# Reading a minibinder's interface with a HicB family protein

The surface covered by this binder combines beta strands lined with small side chains, loops carrying acidic residues, and neighboring helices that add more negative charge. It belongs to a HicB family protein from Alphaproteobacteria.

Target sequence: MYVALVHKDPQSDFSVSFPDLPGCVSAGETVEAALEEARTALALHLEGMKQDGETVPAPRAIGALLADPEFLEDRRDAVLTPLIAPAITSGRTTRINLSIDTGQLALIDQAATRAGMSRSAFMVSAAVGRAGV

The binder was a 66-residue miniprotein with three helices.

Starting sequence: SEAERVDKAFSFFLFAGKIILAAGRKLSKKMLSKIRKAYKVVREEATPEFAEEFRLVLEALERISQ

In each round, substitutions were made in the current lead, the best binder up to that point, and the variant was compared with it. All structures and effects on binding were computed, not measured.

## Round 1

Changing phenylalanine 15 to tyrosine in helix 1 was predicted to be neutral. Either ring rested against the target's Met117, and the added hydroxyl found no partner. Some nearby contacts rearranged, but the starting design remained the current lead.

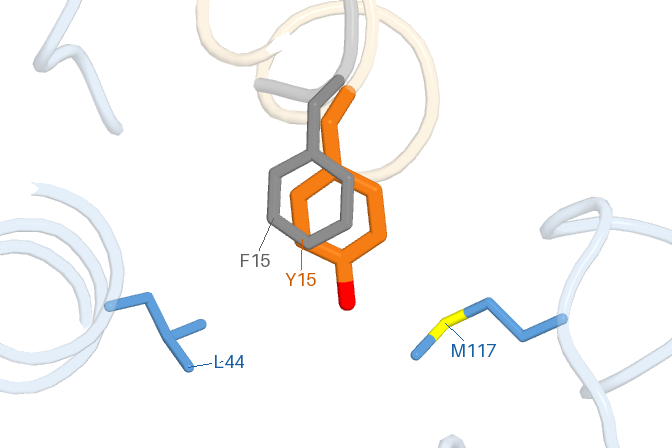
Phenylalanine 15 (gray) to tyrosine (orange), with the target's Leu44 and Met117 in blue. Dashes in these pictures mark polar contacts in a single prediction; the description keeps to bonds found in a majority of the models.

## Round 2

With glycine 17 to leucine and serine 28 to proline, predicted binding was greatly improved. In the binder's loop between helices 1 and 2, Ser28 had touched the target's His7 and hydrogen-bonded to its Ser15. Pro28 gave up the hydrogen bonding but nestled against a broader target patch of His7, Lys8, Asp9, Ser12 and Ser15. In helix 1, Leu17 grazed the target's Val25, where glycine had made no lasting contact.

Proline may have stiffened the loop, and leucine suits a helix better than glycine does, but neither was tested alone. Both were carried forward.

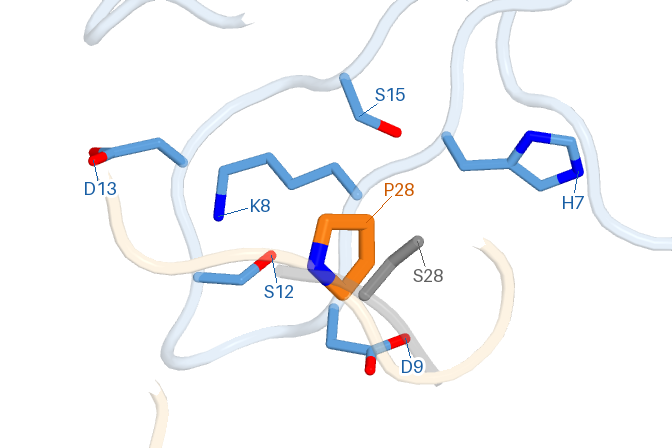
Serine 28 to proline, with the target's His7, Lys8, Asp9, Ser12, Asp13 and Ser15.

## Round 3

Methionine 31 to leucine, in helix 2, left predicted binding unchanged. Both side chains lay against the target's Ser15 and Val25, suggesting that either hydrophobic shape could cover this stretch of strands. Methionine stayed.

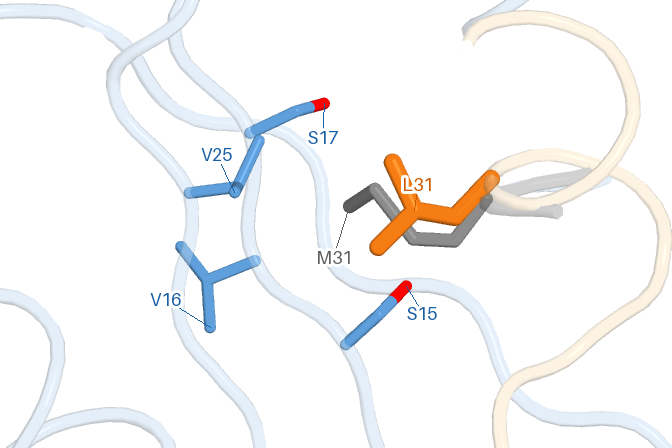
Methionine 31 to leucine, with the target's Ser15, Val16, Ser17 and Val25.

## Round 4

Glycine 24 to methionine together with proline 28 to valine made the design far less likely to bind, by the model. The binder's Gly24 had skimmed the target's Asp13, while Pro28 had occupied the patch around the target's His7. The variant could not be placed reliably, so its contacts were unknown. Replacing both a glycine and a proline may have altered the loop's shape. Neither substitution was kept.

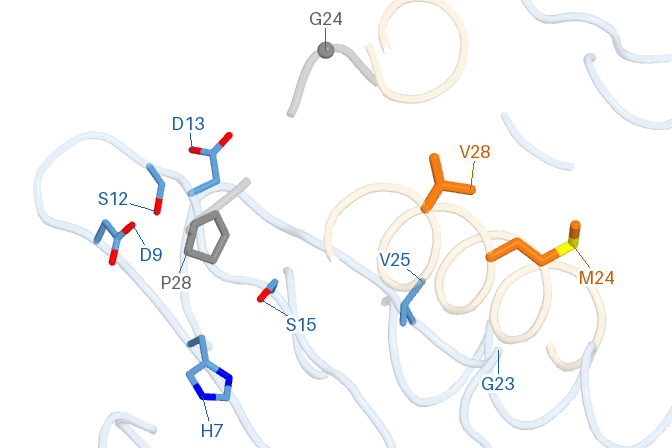
Glycine 24 to methionine and proline 28 to valine, laid onto the earlier pose near the target's His7, Asp13 and Ser15.

## Round 5

Phenylalanine 15 to valine was predicted to be neutral. In the current lead, the ring only brushed the target's Met117, and the shorter valine made no consistent contact. The ring apparently contributed little, and the current lead stood.

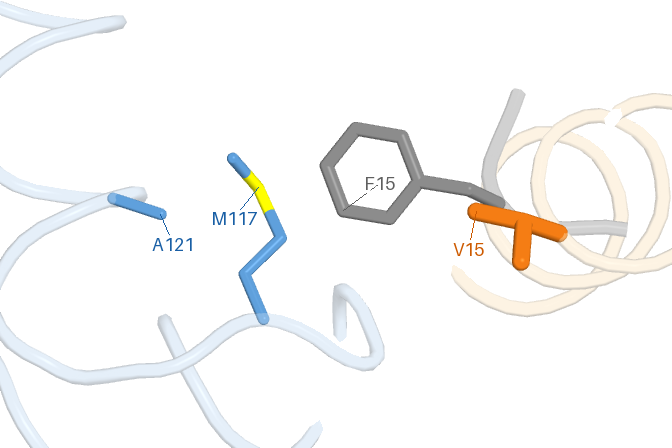
Phenylalanine 15 to valine, with the target's Met117 and Ala121.

## Round 6

Arginine 25 to lysine, paired with glutamate 53 to leucine, was predicted to diminish binding sharply. The binder's loop residue Arg25 had lain along the target's Asp13, Ala27, Gly28 and Glu29, forming a salt bridge with the last. Lys25 reached only Asp13 and Ala27. In helix 3, Leu53 lost glutamate's faint contact with the target's Gly116.

The binder also shifted, pulling its Phe12 away from the target's His45 and Gly48. The loss could not be assigned to one substitution, and both were dropped.

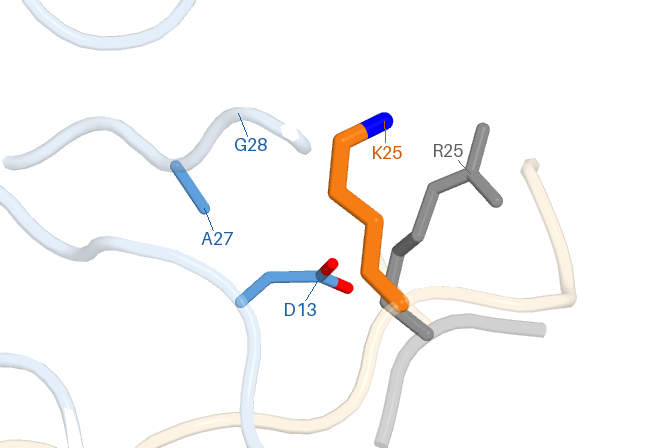
Arginine 25 to lysine near the target's Asp13, Ala27 and Gly28, with the old binder laid onto the new pose.

## Round 7

Alanine 22 to serine, in helix 1, was predicted to be strongly deleterious. Alanine had lightly touched the target's Ala115 and Phe122, whereas serine held on to neither. The binder shifted here too: its Phe12 left the target's His45 and Gly48, and its Asp7 approached the like-charged Glu54 of the target.

Serine is more polar and less helix-friendly, which may have unsettled the packing, although such faint local contacts hardly explain so large an effect. Alanine was retained.

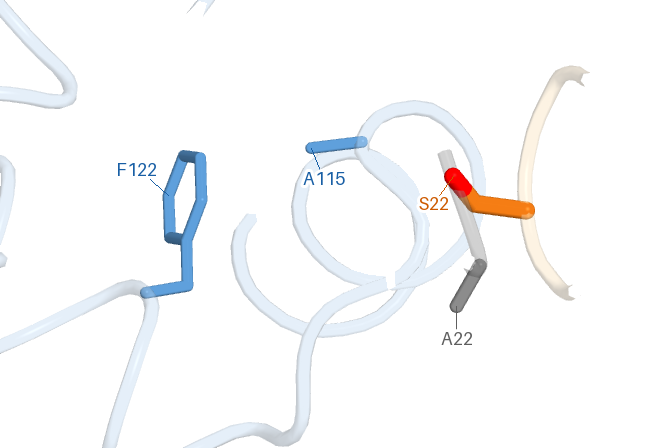
Alanine 22 to serine, with the target's Ala115 and Phe122.

## Round 8

Predicted binding was unchanged by glutamate 53 to aspartate. The shorter side chain kept its charge but no longer grazed the target's Gly116, so that contact seemed dispensable. The substitution was not adopted.

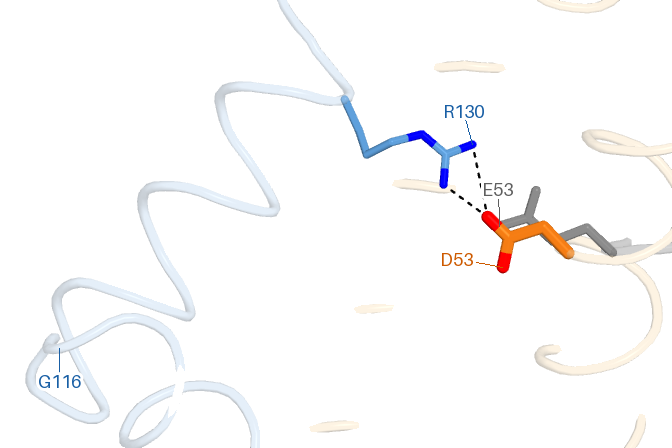
Glutamate 53 to aspartate, with the target's Gly116 and Arg130.

## Round 9

Phenylalanine 12 to arginine, in helix 1, was predicted to boost binding. Phenylalanine had pressed against the target's His45, Gly48 and Met49. Arginine preserved that packing and added salt bridges to the target's Asp52 and Glu54.

Its long hydrocarbon stem probably stood in for the ring while its positive tip reached the acidic rim of the patch. This variant became the current lead.

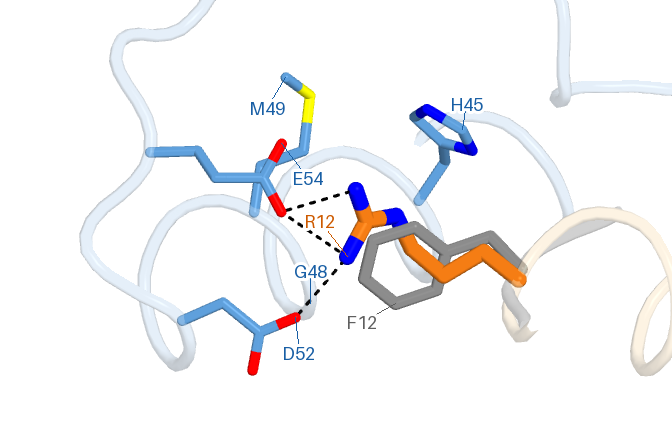
Phenylalanine 12 to arginine, with the target's His45, Gly48, Met49, Asp52 and Glu54.

## Round 10

Combining arginine 12 to serine with lysine 26 to aspartate reduced predicted binding. The binder's Ser12 merely brushed the target's Gly23 and His45, forfeiting arginine's packing and salt bridges. In the loop, Asp26 kept the backbone hydrogen bonding to the target's Asp13 and gained contact with the target's Ser12.

The losses at position 12 offered a plausible explanation, but placing a negative charge near an acidic target loop may also have mattered. The pair was discarded.

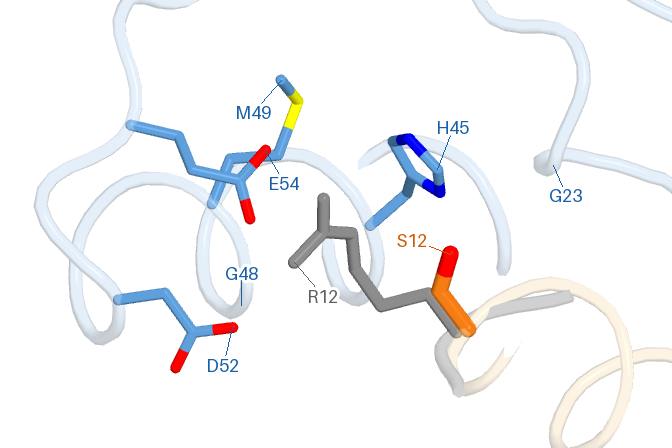
Arginine 12 to serine, with the target's Gly23, His45, Gly48, Met49, Asp52 and Glu54.

## Round 11

A variant carrying isoleucine 20 to phenylalanine and arginine 25 to isoleucine was less likely to bind, by the model. In helix 1, Phe20 covered the same target residues as isoleucine had: Val25, Ser26 and Ala27. The binder's Ile25 sat against the target's Asp13, Ala27 and Gly28 but could not form a salt bridge with Glu29. The missing charge, the bulkier ring or both could have been responsible, and neither substitution went forward.

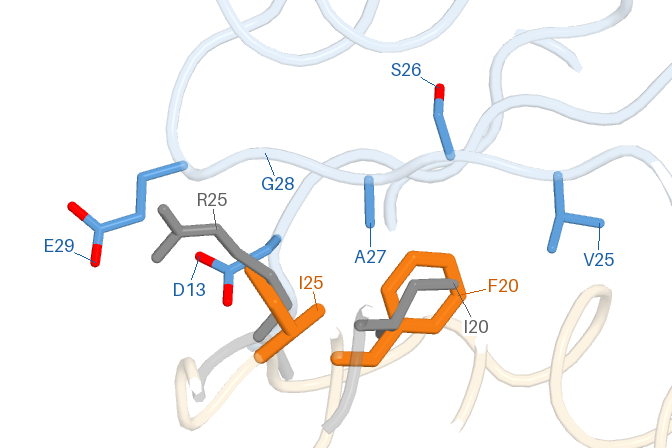
Isoleucine 20 to phenylalanine and arginine 25 to isoleucine, with the target's Asp13 and Val25 through Glu29.

## Round 12

Lysine 18 to glutamate, in helix 1, was predicted to be neutral. Neither side chain engaged the target consistently, which probably explains why a charge reversal was tolerated. Lysine stayed.

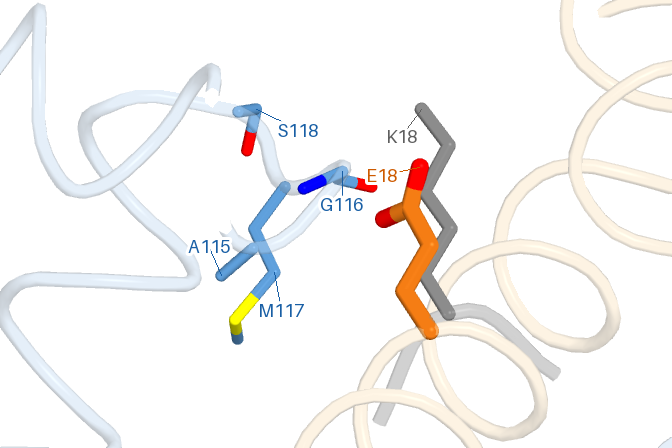
Lysine 18 to glutamate, with the target's Ala115 through Ser118.

## Round 13

Glycine 24 to histidine left predicted binding unchanged. Both residues only skimmed the target's Asp13, and new contacts elsewhere, including a hydrogen bond from the binder's Lys34 to the backbone of the target's Pro22, brought no evident benefit. Glycine was kept but appeared nonessential, hinting that losing proline mattered more in round 4.

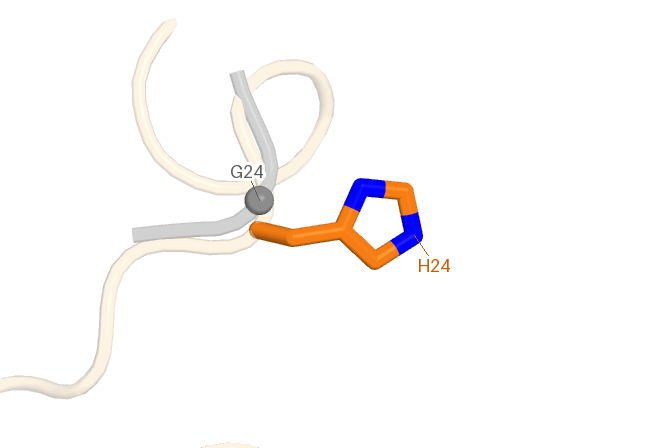
Glycine 24 to histidine, with no target residue close enough to be drawn.

## Round 14

With lysine 29 to tyrosine, in helix 2, the design was about as likely to bind, by the model. Tyrosine lost the packing against the target's Asp9 but preserved the hydrogen bond to it, which came from the binder's backbone and so needed no particular side chain. The current lead was retained.

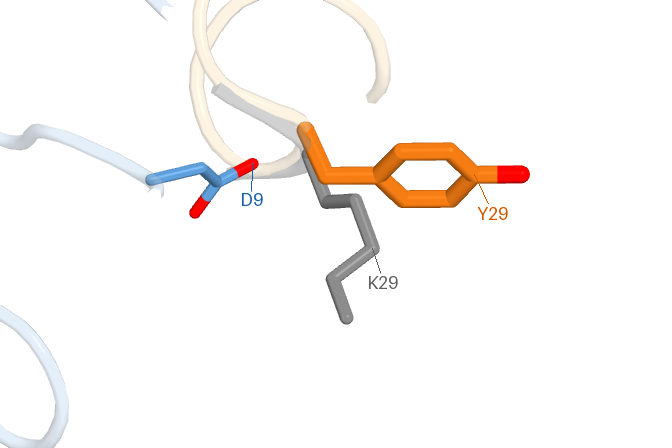
Lysine 29 to tyrosine, with the target's Asp9.

## Round 15

Phenylalanine 15 to tyrosine, now tested in the current lead, was again predicted to be neutral. Phenylalanine made only glancing contact with the target's Leu44, and tyrosine had no stable partner, consistent with a position at the edge of the interface. Phenylalanine remained.

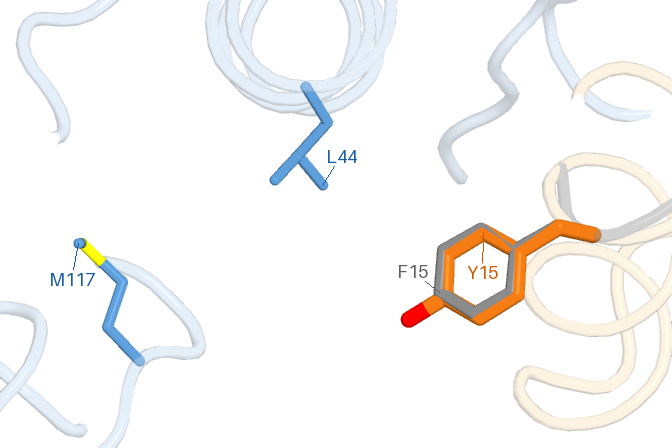
Phenylalanine 15 to tyrosine, with the target's Leu44 and Met117.

## Round 16

Arginine 25 to lysine on its own left predicted binding unchanged. Lysine maintained the contacts with the target's Ala27, Gly28 and Glu29, including the salt bridge, and also reached its Asp13. Either positive side chain seemed to serve, and arginine stayed.

This cast suspicion on Leu53, or on the combination, in round 6, although that earlier binder also lacked Arg12.

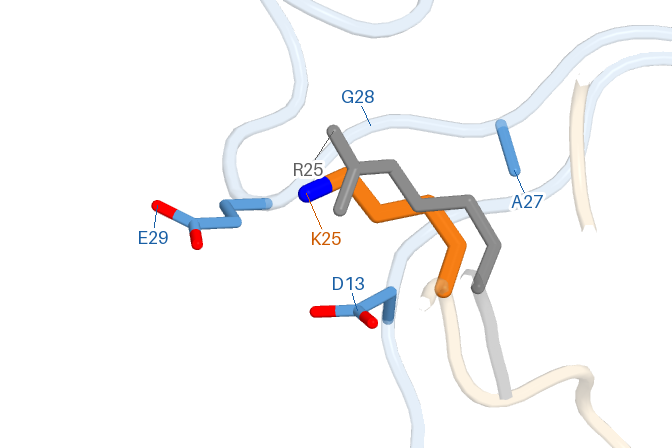
Arginine 25 to lysine, with the target's Asp13, Ala27, Gly28 and Glu29.

## Round 17

Lysine 26 to arginine plus leucine 27 to aspartate greatly reduced predicted binding. In the binder's loop, Lys26 had hydrogen-bonded through its backbone to the target's Asp13, and Leu27 had lightly touched the target's Ser12, Ser15 and Ala27. No dependable binding arrangement emerged for the variant.

Exchanging a hydrophobic residue for an acid was the more drastic change and may have disrupted the loop, but the substitutions were not separated. Both were set aside.

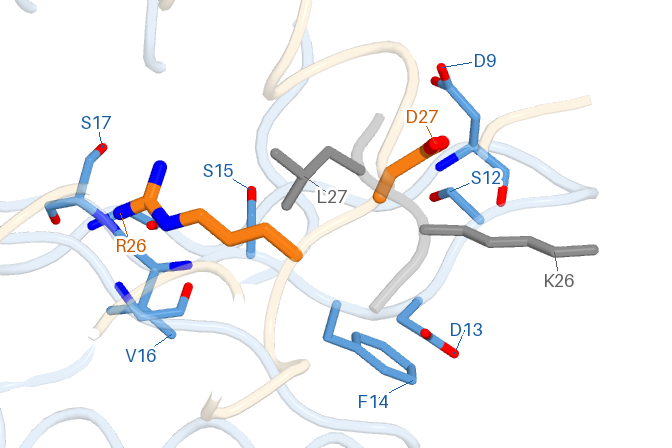
Lysine 26 to arginine and leucine 27 to aspartate, laid onto the earlier pose near the target's Ser12, Asp13 and Ser15.

## What this target wants from a binder

The best design was that of round 9, which combined phenylalanine 12 to arginine, glycine 17 to leucine and serine 28 to proline. By the model, it was far more likely to bind than the start, and its interface was predicted with confidence.

Final sequence: SEAERVDKAFSRFLFALKIILAAGRKLPKKMLSKIRKAYKVVREEATPEFAEEFRLVLEALERISQ

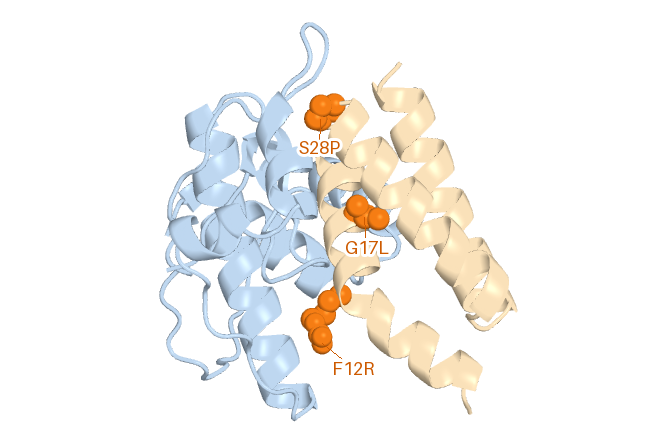
The final complex, with the target in pale blue, the binder in pale orange and side chains that differ from the start as orange spheres.

The predictions favored positive side chains facing the target's acids: arginine at binder position 12 for Asp52 and Glu54, and arginine or lysine at position 25 for Glu29. The binder's Lys30, never varied, likewise paired with the target's Asp74 and Asp77. Hydrophobic residues at binder positions 13, 20 and 31 covered the surface around the target's Val25, with leucine matching methionine at 31.

They also favored the binder's Pro28 and Leu17 as a pair, in a pose where the backbone at positions 26 and 29 hydrogen-bonded to the target's Asp13 and Asp9, respectively. Binder positions 15, 18, 24, 29 and 53 tolerated the single substitutions tried.

The predictions argued against serine at binder position 22. With less certainty, because these substitutions came in pairs, they also argued against a small residue at 12, an uncharged one at 25, acids at 26 or 27, valine at 28 and leucine at 53.